# Reshaping a nanobody against nitrogen regulatory protein P-II

The target was P-II, a bacterial signalling protein that helps regulate nitrogen metabolism.

Target sequence: MAEMQMVLIVCDAGVTARVTEIINEAGAPGYTVLHDATGKGESGPRENTPIWPGLNSVILCAVPADCVPNIREGLDALRKQRSARHLPLKMFVWALEEAH

Starting nanobody (VHH) sequence: QVQLQESGGGLVQAGGSLRLSCAASGSISDARLLGWYRQAPGKQRELLASISNRGRKYYADSVKDRFTISRDNAKNTVYLQINSLKPEDTAVYYCNSIYAISPFGADQYWGQGTQVTVSS

Computed backbone of the complex, before any changes:
């Protein structure tokens, strides 16, 4: 059995599709998207800015630990594609105990 | 179950190159991640490179620009080209495959390893 980690990504709603593509390209078994997220996240800091009318997306995926570097690298590349403005894009990772 | 068998290791002088191969007993086209690792005596096993089912490649900083991972799905084989070898690259090199068993879980298979020894 592979060592699993939970990856939580908070991003601008407008980049959700690109983020899920990055996750799939990294070999993730699956993911869950929580659309229209505001306010407060479970596992990390978030920007308290009510001015984002598109809101944030929260993406959760349990992945083999070896997928994490690929996801991080893909998100870093996405951040570099911004020319003048930063969109919210945060990644948090923690270890999972096998539950099933 | 998938069995993995590495080959292509050996003794090589510093600055030299080797091509490592990992033959799988079953299809690798559905593997979510294929990877190469190494472990030197007394050290933890480290991930060197990986390639996903969608073709995305990752390289550890210590080997970036010297190592290249590739796959041949028709031959069920994954390769690691290792160039500009240094004595500190001496280790047993392992291949690894990861298959999803659910949206939340995966199985992982390891080869037996192949020794790479780099002389000064």

Residues are numbered sequentially along each chain, not by an antibody scheme. The site on the target comprised its N-terminus, the stretch from Asn24 to Thr32, and a strand and helix running from Ala62 to Gly74. It mixed acidic side chains with prolines and exposed backbone.

Every structure and outcome described here was predicted by computer, and none was measured. Each mutant was made from the best design so far, called the baseline, and compared with it.

## 1. S50R and Y58R

The mutant carrying S50R and Y58R scored below the baseline. In the binder's CDR2, Ser50 had hydrogen-bonded to target Asn70, while Tyr58 rested against target Pro69 and Asn70. The mutant could not be placed reliably. Two long, charged side chains may have been hard to accommodate against this helix.

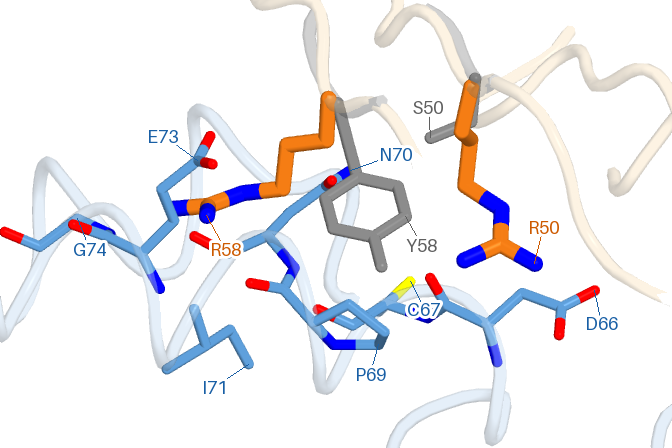
Y58R and S50R overlaid on the baseline's pose, with old side chains gray, new ones orange and target residues, including Pro69 and Asn70, blue. Dashes in these pictures mark polar contacts in a single prediction; only those that persist from model to model count as bonds in the text.

## 2. R32A and S102G

With R32A and S102G, predicted affinity fell sharply. Arg32 in CDR1 had lain against target Gly27 and hydrogen-bonded to the backbone of target Ala28, whereas Ser102 in CDR3 only grazed target Pro29. No dependable complex emerged. Alanine may have offered too little surface, or glycine may have loosened CDR3.

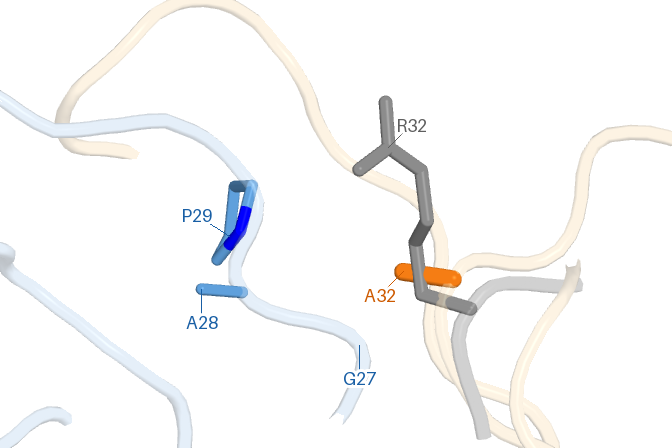
R32A beside target Gly27, Ala28 and Pro29.

## 3. L33F, I98V and A106N

Together, L33F, I98V and A106N were predicted to weaken binding greatly. Binder Leu33 had fitted against target Asp66 and Cys67, binder Ile98 against target Pro64, and binder Ala106 had shared a backbone hydrogen bond with target Ala2. The mutant's position was uncertain, but enlarging one hydrophobic side chain while shortening another plausibly spoiled the fit.

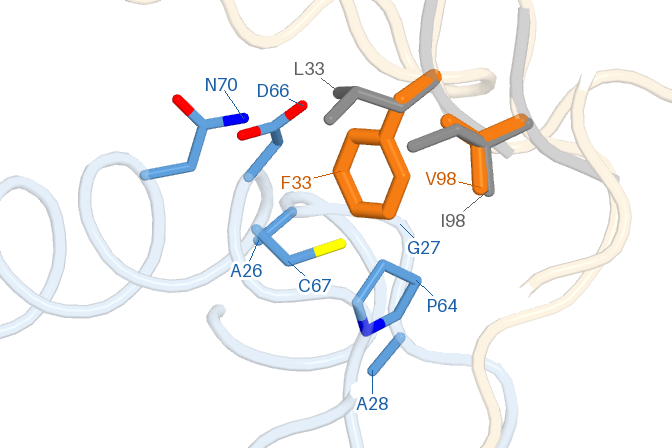
L33F and I98V overlaid on the baseline's pose, near target Pro64, Asp66 and Cys67.

## 4. P103R and Q108K

Predicted affinity rose with the CDR3 replacements P103R and Q108K, and this mutant became the baseline. Binder Lys108 kept the glutamine's contact with target Ala2 and added salt bridges to target Glu3 and Asp66. Binder Arg103, like the proline before it, only skimmed target Pro29, Gly30 and Ala62.

Target Asp66 also gained a hydrogen bond from binder Asn96 and packing from binder Ile98, while losing its packing against binder Tyr37. A positive charge beside two acidic groups is the likeliest explanation, although neither replacement was tested alone.

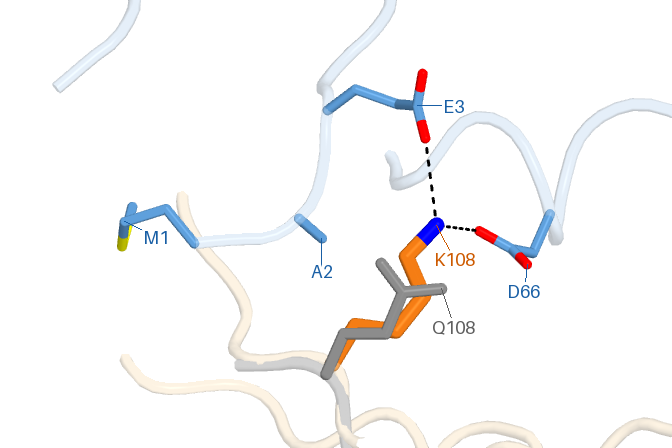
Q108K with target Met1, Ala2, Glu3 and Asp66.

## 5. L33K and Y58D

Combining L33K with Y58D gave a mutant that scored far below the new baseline. Binder Leu33 had covered target Asp66 and Cys67, and binder Tyr58 target Pro69 and Asn70. No convincing arrangement was found for the mutant. Lysine might seem a natural partner for an aspartate, but burying charged groups strips away their water, a cost that may have dominated here.

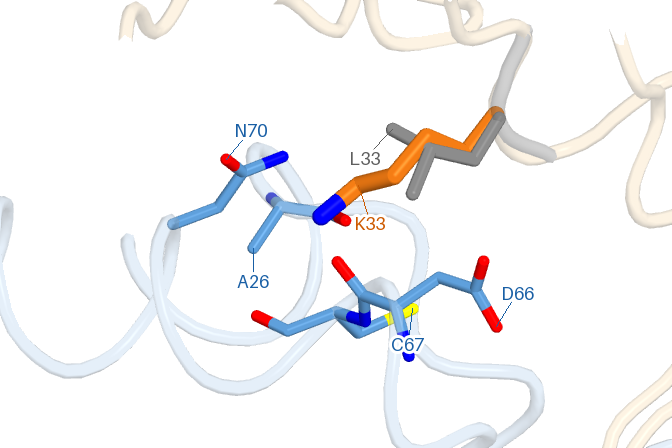
L33K overlaid on the baseline's pose, near target Asp66 and Cys67.

## 6. L33N and N53Q

L33N and N53Q brought a steep fall in predicted affinity. Binder Asn53 had only brushed target Asn24 and Gly27, so suspicion fell mainly on the loss of binder Leu33 from target Asp66 and Cys67. Asparagine is roughly leucine-shaped but polar, which suggests that hydrophobicity mattered, though there was no trustworthy complex to inspect.

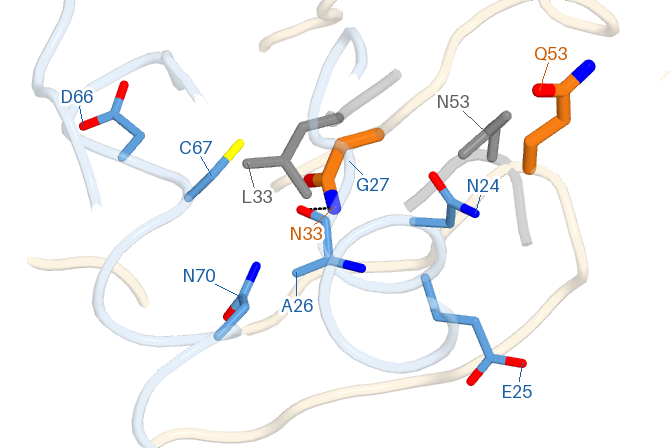
L33N and N53Q among target Asn24, Gly27, Asp66 and Cys67.

## 7. I98N and S102H

The pair I98N and S102H was predicted to weaken binding severely. Binder Ile98 had pressed against target Pro64 and Asp66, while binder Ser102 hardly reached target Pro29. The mutant's placement remained unresolved. A polar amide was probably a poor substitute for isoleucine against a proline ring.

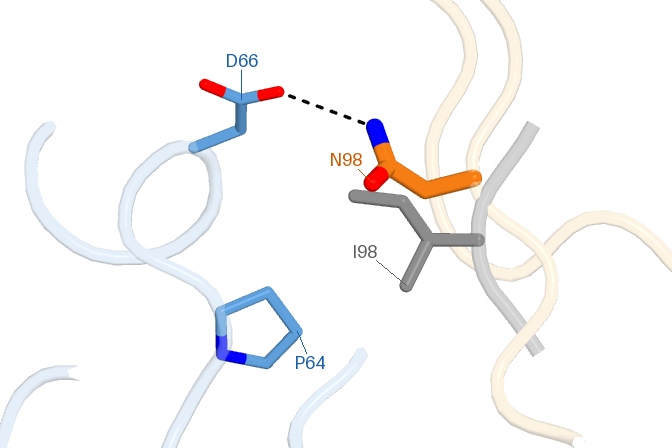
I98N next to target Pro64 and Asp66.

## 8. S50L, S52K and Y58W

A mutant with S50L, S52K and Y58W scored far below the baseline. Binder Ser50 had hydrogen-bonded to target Asn70, and binder Ser52 to the backbone of target Glu25 while touching target Ala26. Both serines, and the tyrosine lying on target Pro69, gave way to larger residues. Crowding is a reasonable guess, since the new contacts could not be modelled with confidence.

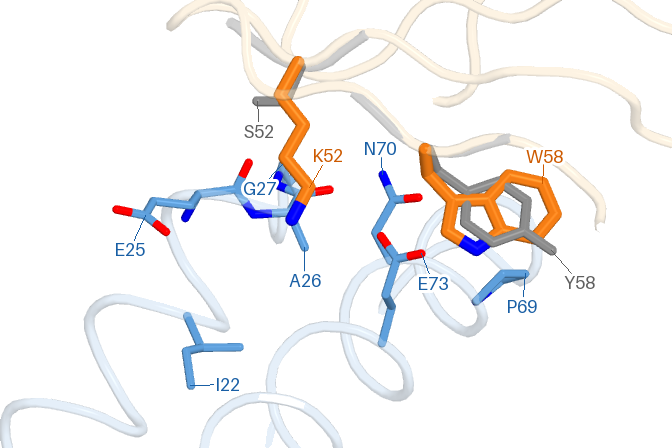
Y58W and S52K overlaid on the baseline's pose, near target Glu25, Ala26, Pro69 and Asn70.

## 9. Y58F and K108Y

Predicted affinity dropped heavily with Y58F and K108Y, and no reliable binding mode appeared. A neutral tyrosine could not reproduce the salt bridges from binder Lys108 to target Glu3 and Asp66. That loss may explain the result, but removing the hydroxyl of binder Tyr58 could also have contributed.

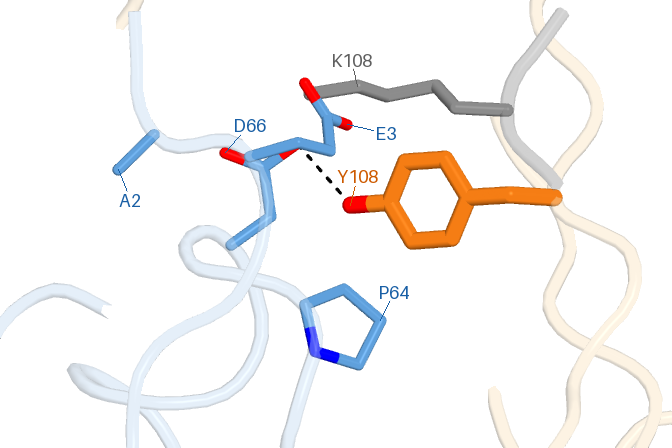
K108Y with target Ala2, Glu3, Pro64 and Asp66.

## 10. R54A, I98V and A106G

R54A, I98V and A106G were predicted to weaken binding markedly. In this baseline, binder Arg54 formed a salt bridge with target Glu21 and leaned on target Glu25. The mutant had no well-defined position. Besides the lost charge, valine may have covered target Pro64 less well, and glycine may have loosened the backbone that paired with target Ala2.

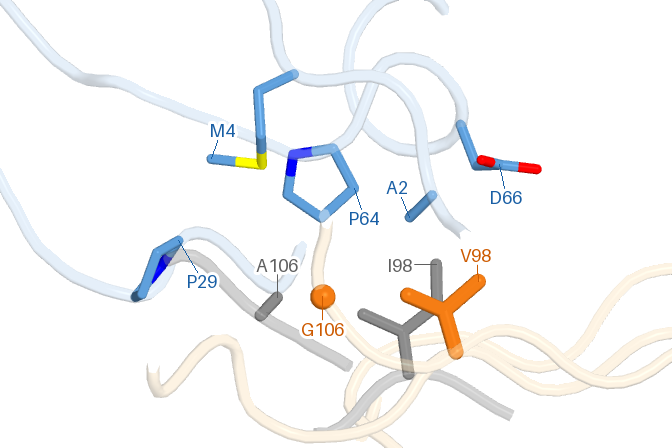
I98V and A106G near target Ala2, Pro64 and Asp66.

## 11. R32I, L34M and R54K

The mutant with R32I, L34M and R54K scored above the baseline and replaced it, keeping P103R and Q108K. Binder Ile32 gave up the arginine's hydrogen bonds to the backbone of target Ala28 and Pro29, but still lay against target Gly27 and Pro29 and now reached target Pro64. A branched hydrocarbon plausibly suited these proline rings.

Binder Lys54 stayed against target Glu25 without the salt bridge to target Glu21, and binder position 34 made no lasting contact before or after. Target Asn70 switched hydrogen-bond partners, from binder Ser50 to binder Arg56. The gain could not be assigned to any single replacement.

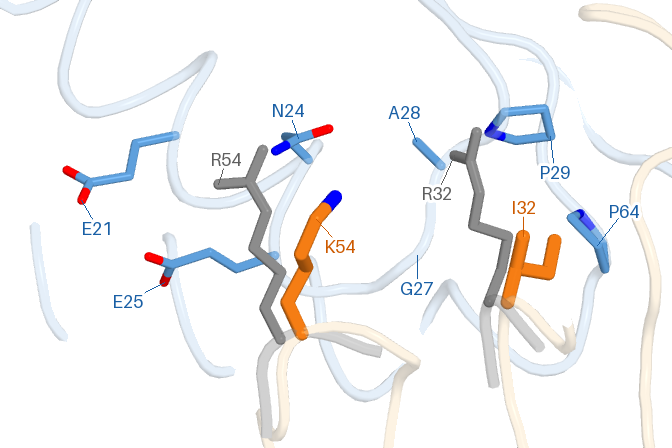
R32I and R54K with target Glu21, Glu25, Gly27, Pro29 and Pro64.

## 12. R56N, Y58H and A106L

With R56N, Y58H and A106L, predicted affinity fell, and the nanobody sat differently. Binder position 56 left target Glu25 and Asn70 for target Pro69 and Glu73. Binder His58 moved to hydrogen-bond with target Asp66, and binder Leu106 lay on target Arg18, Glu21 and Ile22, without the backbone bond to target Ala2. The new contacts apparently did not repay those lost.

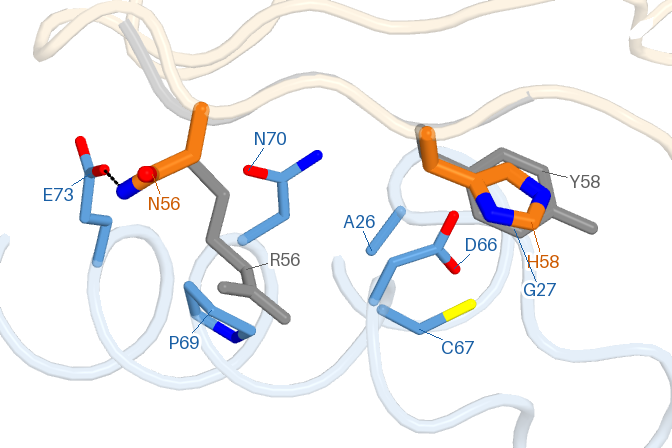
Y58H and R56N near target Asp66, Pro69 and Glu73, with the baseline overlaid on the mutant's pose.

## 13. S29F, K57A and S102N

S29F, K57A and S102N left predicted affinity about unchanged and were not carried forward. Before and after, binder position 29 had no stable contact, position 57 merely skirted target Asn70 and Glu73, and position 102 grazed target Pro29. Binder Ile32 lost its packing on that proline without evident net cost. The replaced positions were probably too peripheral to matter much.

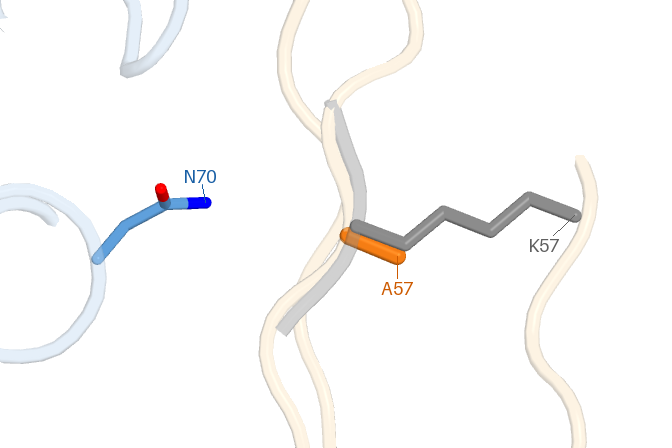
K57A beside target Asn70.

## 14. Y58F and F104Y

Making Y58F and F104Y together was predicted to weaken binding greatly. Binder Tyr58 had stretched across target Pro69, Asn70 and Glu73, while binder Phe104 scarcely met target Met4 and Ala62. The mutant could not be positioned with confidence. These contacts did not explain why removing one hydroxyl and adding another cost so much.

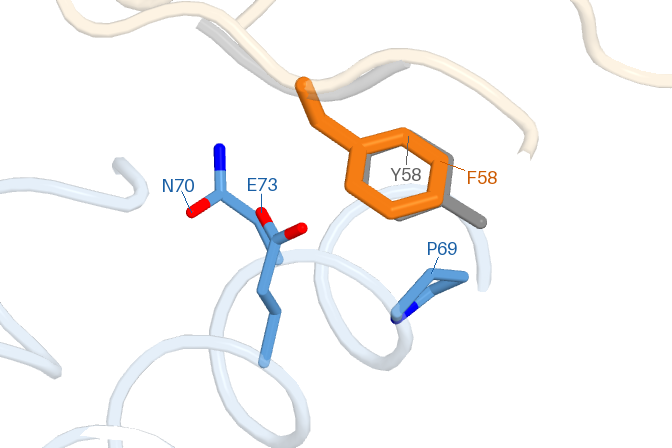
Y58F overlaid on the baseline's pose, near target Pro69, Asn70 and Glu73.

## 15. Y58T, I98Y and D107L

The combination of Y58T, I98Y and D107L scored far below the baseline. Binder Thr58 hydrogen-bonded to target Asn70 but no longer covered target Pro69 or Glu73. Binder Tyr98 gained contact with target Ala2 and a hydrogen bond to target Asp66, and binder Leu107 settled on target Met1.

Meanwhile, binder Asn96 and Lys108 lost their bonds to target Asp66, as did binder Arg56 to target Asn70. The new interactions seem to have displaced more valuable ones.

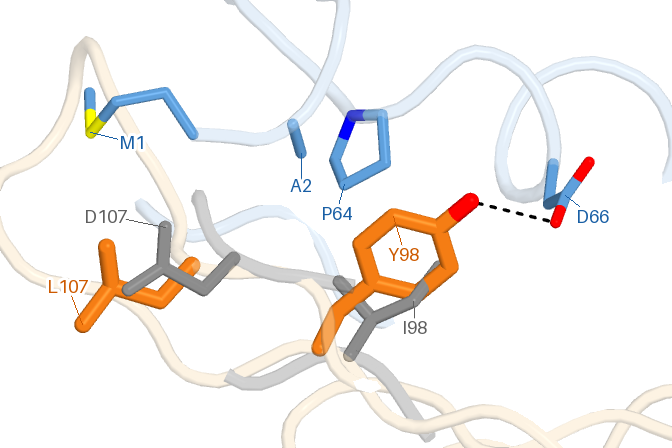
I98Y and D107L with target Met1, Ala2, Pro64 and Asp66.

## 16. R103Y and A106M

Predicted affinity fell steeply with R103Y and A106M. By this stage, binder Arg103 hydrogen-bonded to target Thr32 and the backbone of target Tyr31, whereas tyrosine simply rested on target Gly30 and Tyr31. Binder Met106 touched target Glu3, Met4 and Pro64 but lacked the backbone bond to target Ala2.

Binder Phe104 gained packing on target Ala62, while binder Ile32 and Ile101 lost theirs on target Pro29 and Met1. Exchanging hydrogen bonds for bulk was probably a poor trade here.

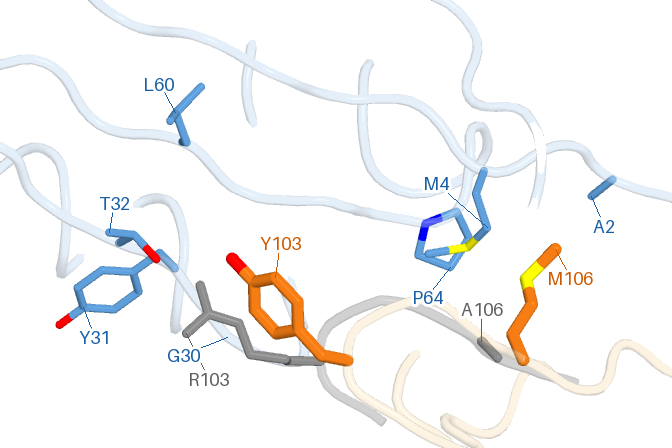
R103Y and A106M near target Ala2, Met4, Tyr31 and Thr32.

## 17. I32A and S102G

I32A with S102G scored below the baseline. Where binder Ile32 had spanned target Gly27, Pro29 and Pro64, alanine only just reached the glycine. Binder position 102 remained marginal. Lost packing is the natural reading, although both mutants with alanine at position 32 also carried S102G.

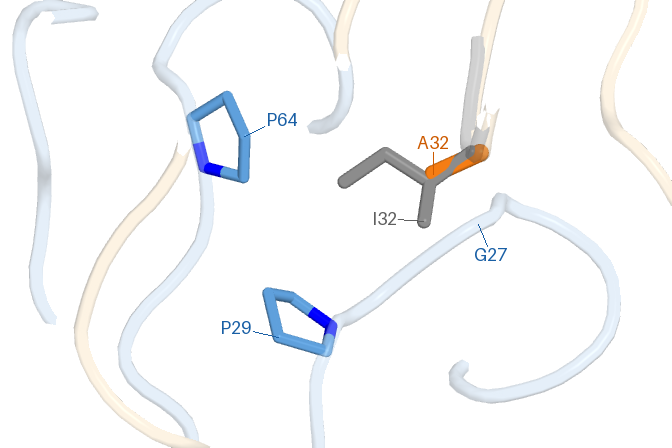
I32A facing target Gly27, Pro29 and Pro64.

## 18. S52G and R56N

S52G and R56N were predicted to weaken binding, and the nanobody shifted. Binder position 52 lost its hold on target Glu25 and Ala26, ending up loosely beside target Asn70 and Glu73. Binder Asn56 touched target Pro69 and made a backbone hydrogen bond to target Asn70. It was perhaps too short to span target Glu25 and Asn70 as arginine had.

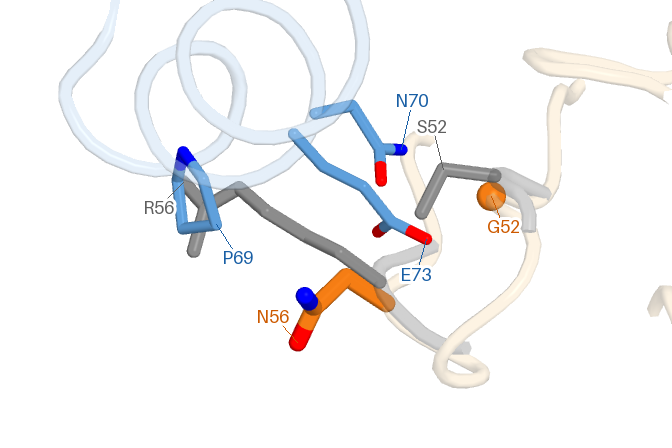
R56N and S52G near target Pro69, Asn70 and Glu73, with the baseline overlaid on the mutant's pose.

## 19. S50T, R56D and R103Y

With S50T, R56D and R103Y, the mutant scored far below the baseline and yielded no credible complex. Binder Ser50 had been only lightly touching target Asn70. Aspartate at binder position 56 may have been repelled by target Glu25, and replacing binder Arg103 probably again cost the hydrogen bonds to target Tyr31 and Thr32.

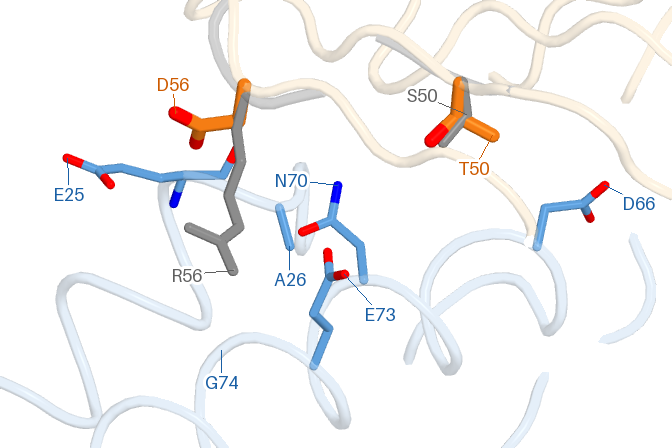
R56D and S50T overlaid on the baseline's pose, near target Glu25, Asn70 and Glu73.

## The final design and what the target favored

The best design was mutant 11, carrying R32I, L34M, R54K, P103R and Q108K. It scored far above the starting nanobody, and its interface was predicted with moderate confidence.

Final sequence: QVQLQESGGGLVQAGGSLRLSCAASGSISDAILMGWYRQAPGKQRELLASISNKGRKYYADSVKDRFTISRDNAKNTVYLQINSLKPEDTAVYYCNSIYAISRFGADKYWGQGTQVTVSS

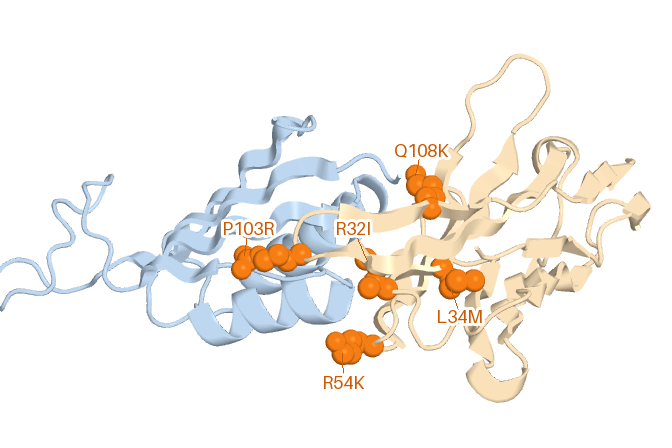
The final complex, with the target pale blue, the binder pale orange and side chains that differ from the start as orange spheres.

The predictions favored medium-sized aliphatic side chains at binder positions 32, 33 and 98, covering target Pro29, Pro64, Asp66 and Cys67. They also favored polar partners around target Asp66: a salt bridge from binder Lys108 and hydrogen bonds from binder Tyr37 and Asn96.

In the binder's CDR2, the preferred set was a small hydrogen-bonding Ser52, long basic residues at 54 and 56 beside target Glu25, and Tyr58 along the target helix. In CDR3, it was Arg103 bonding to target Tyr31 and Thr32, and Ala106 pairing its backbone with target Ala2.

Because every mutant combined replacements, these preferences remain inferences. Within that limit, the predictions argued against polar or aromatic residues at binder positions 33 and 98, shorter side chains at 32, 56 or 98, bulk at 50 and 52, loss of the positive charge at 103 or 108, and replacing Tyr58 or Ala106.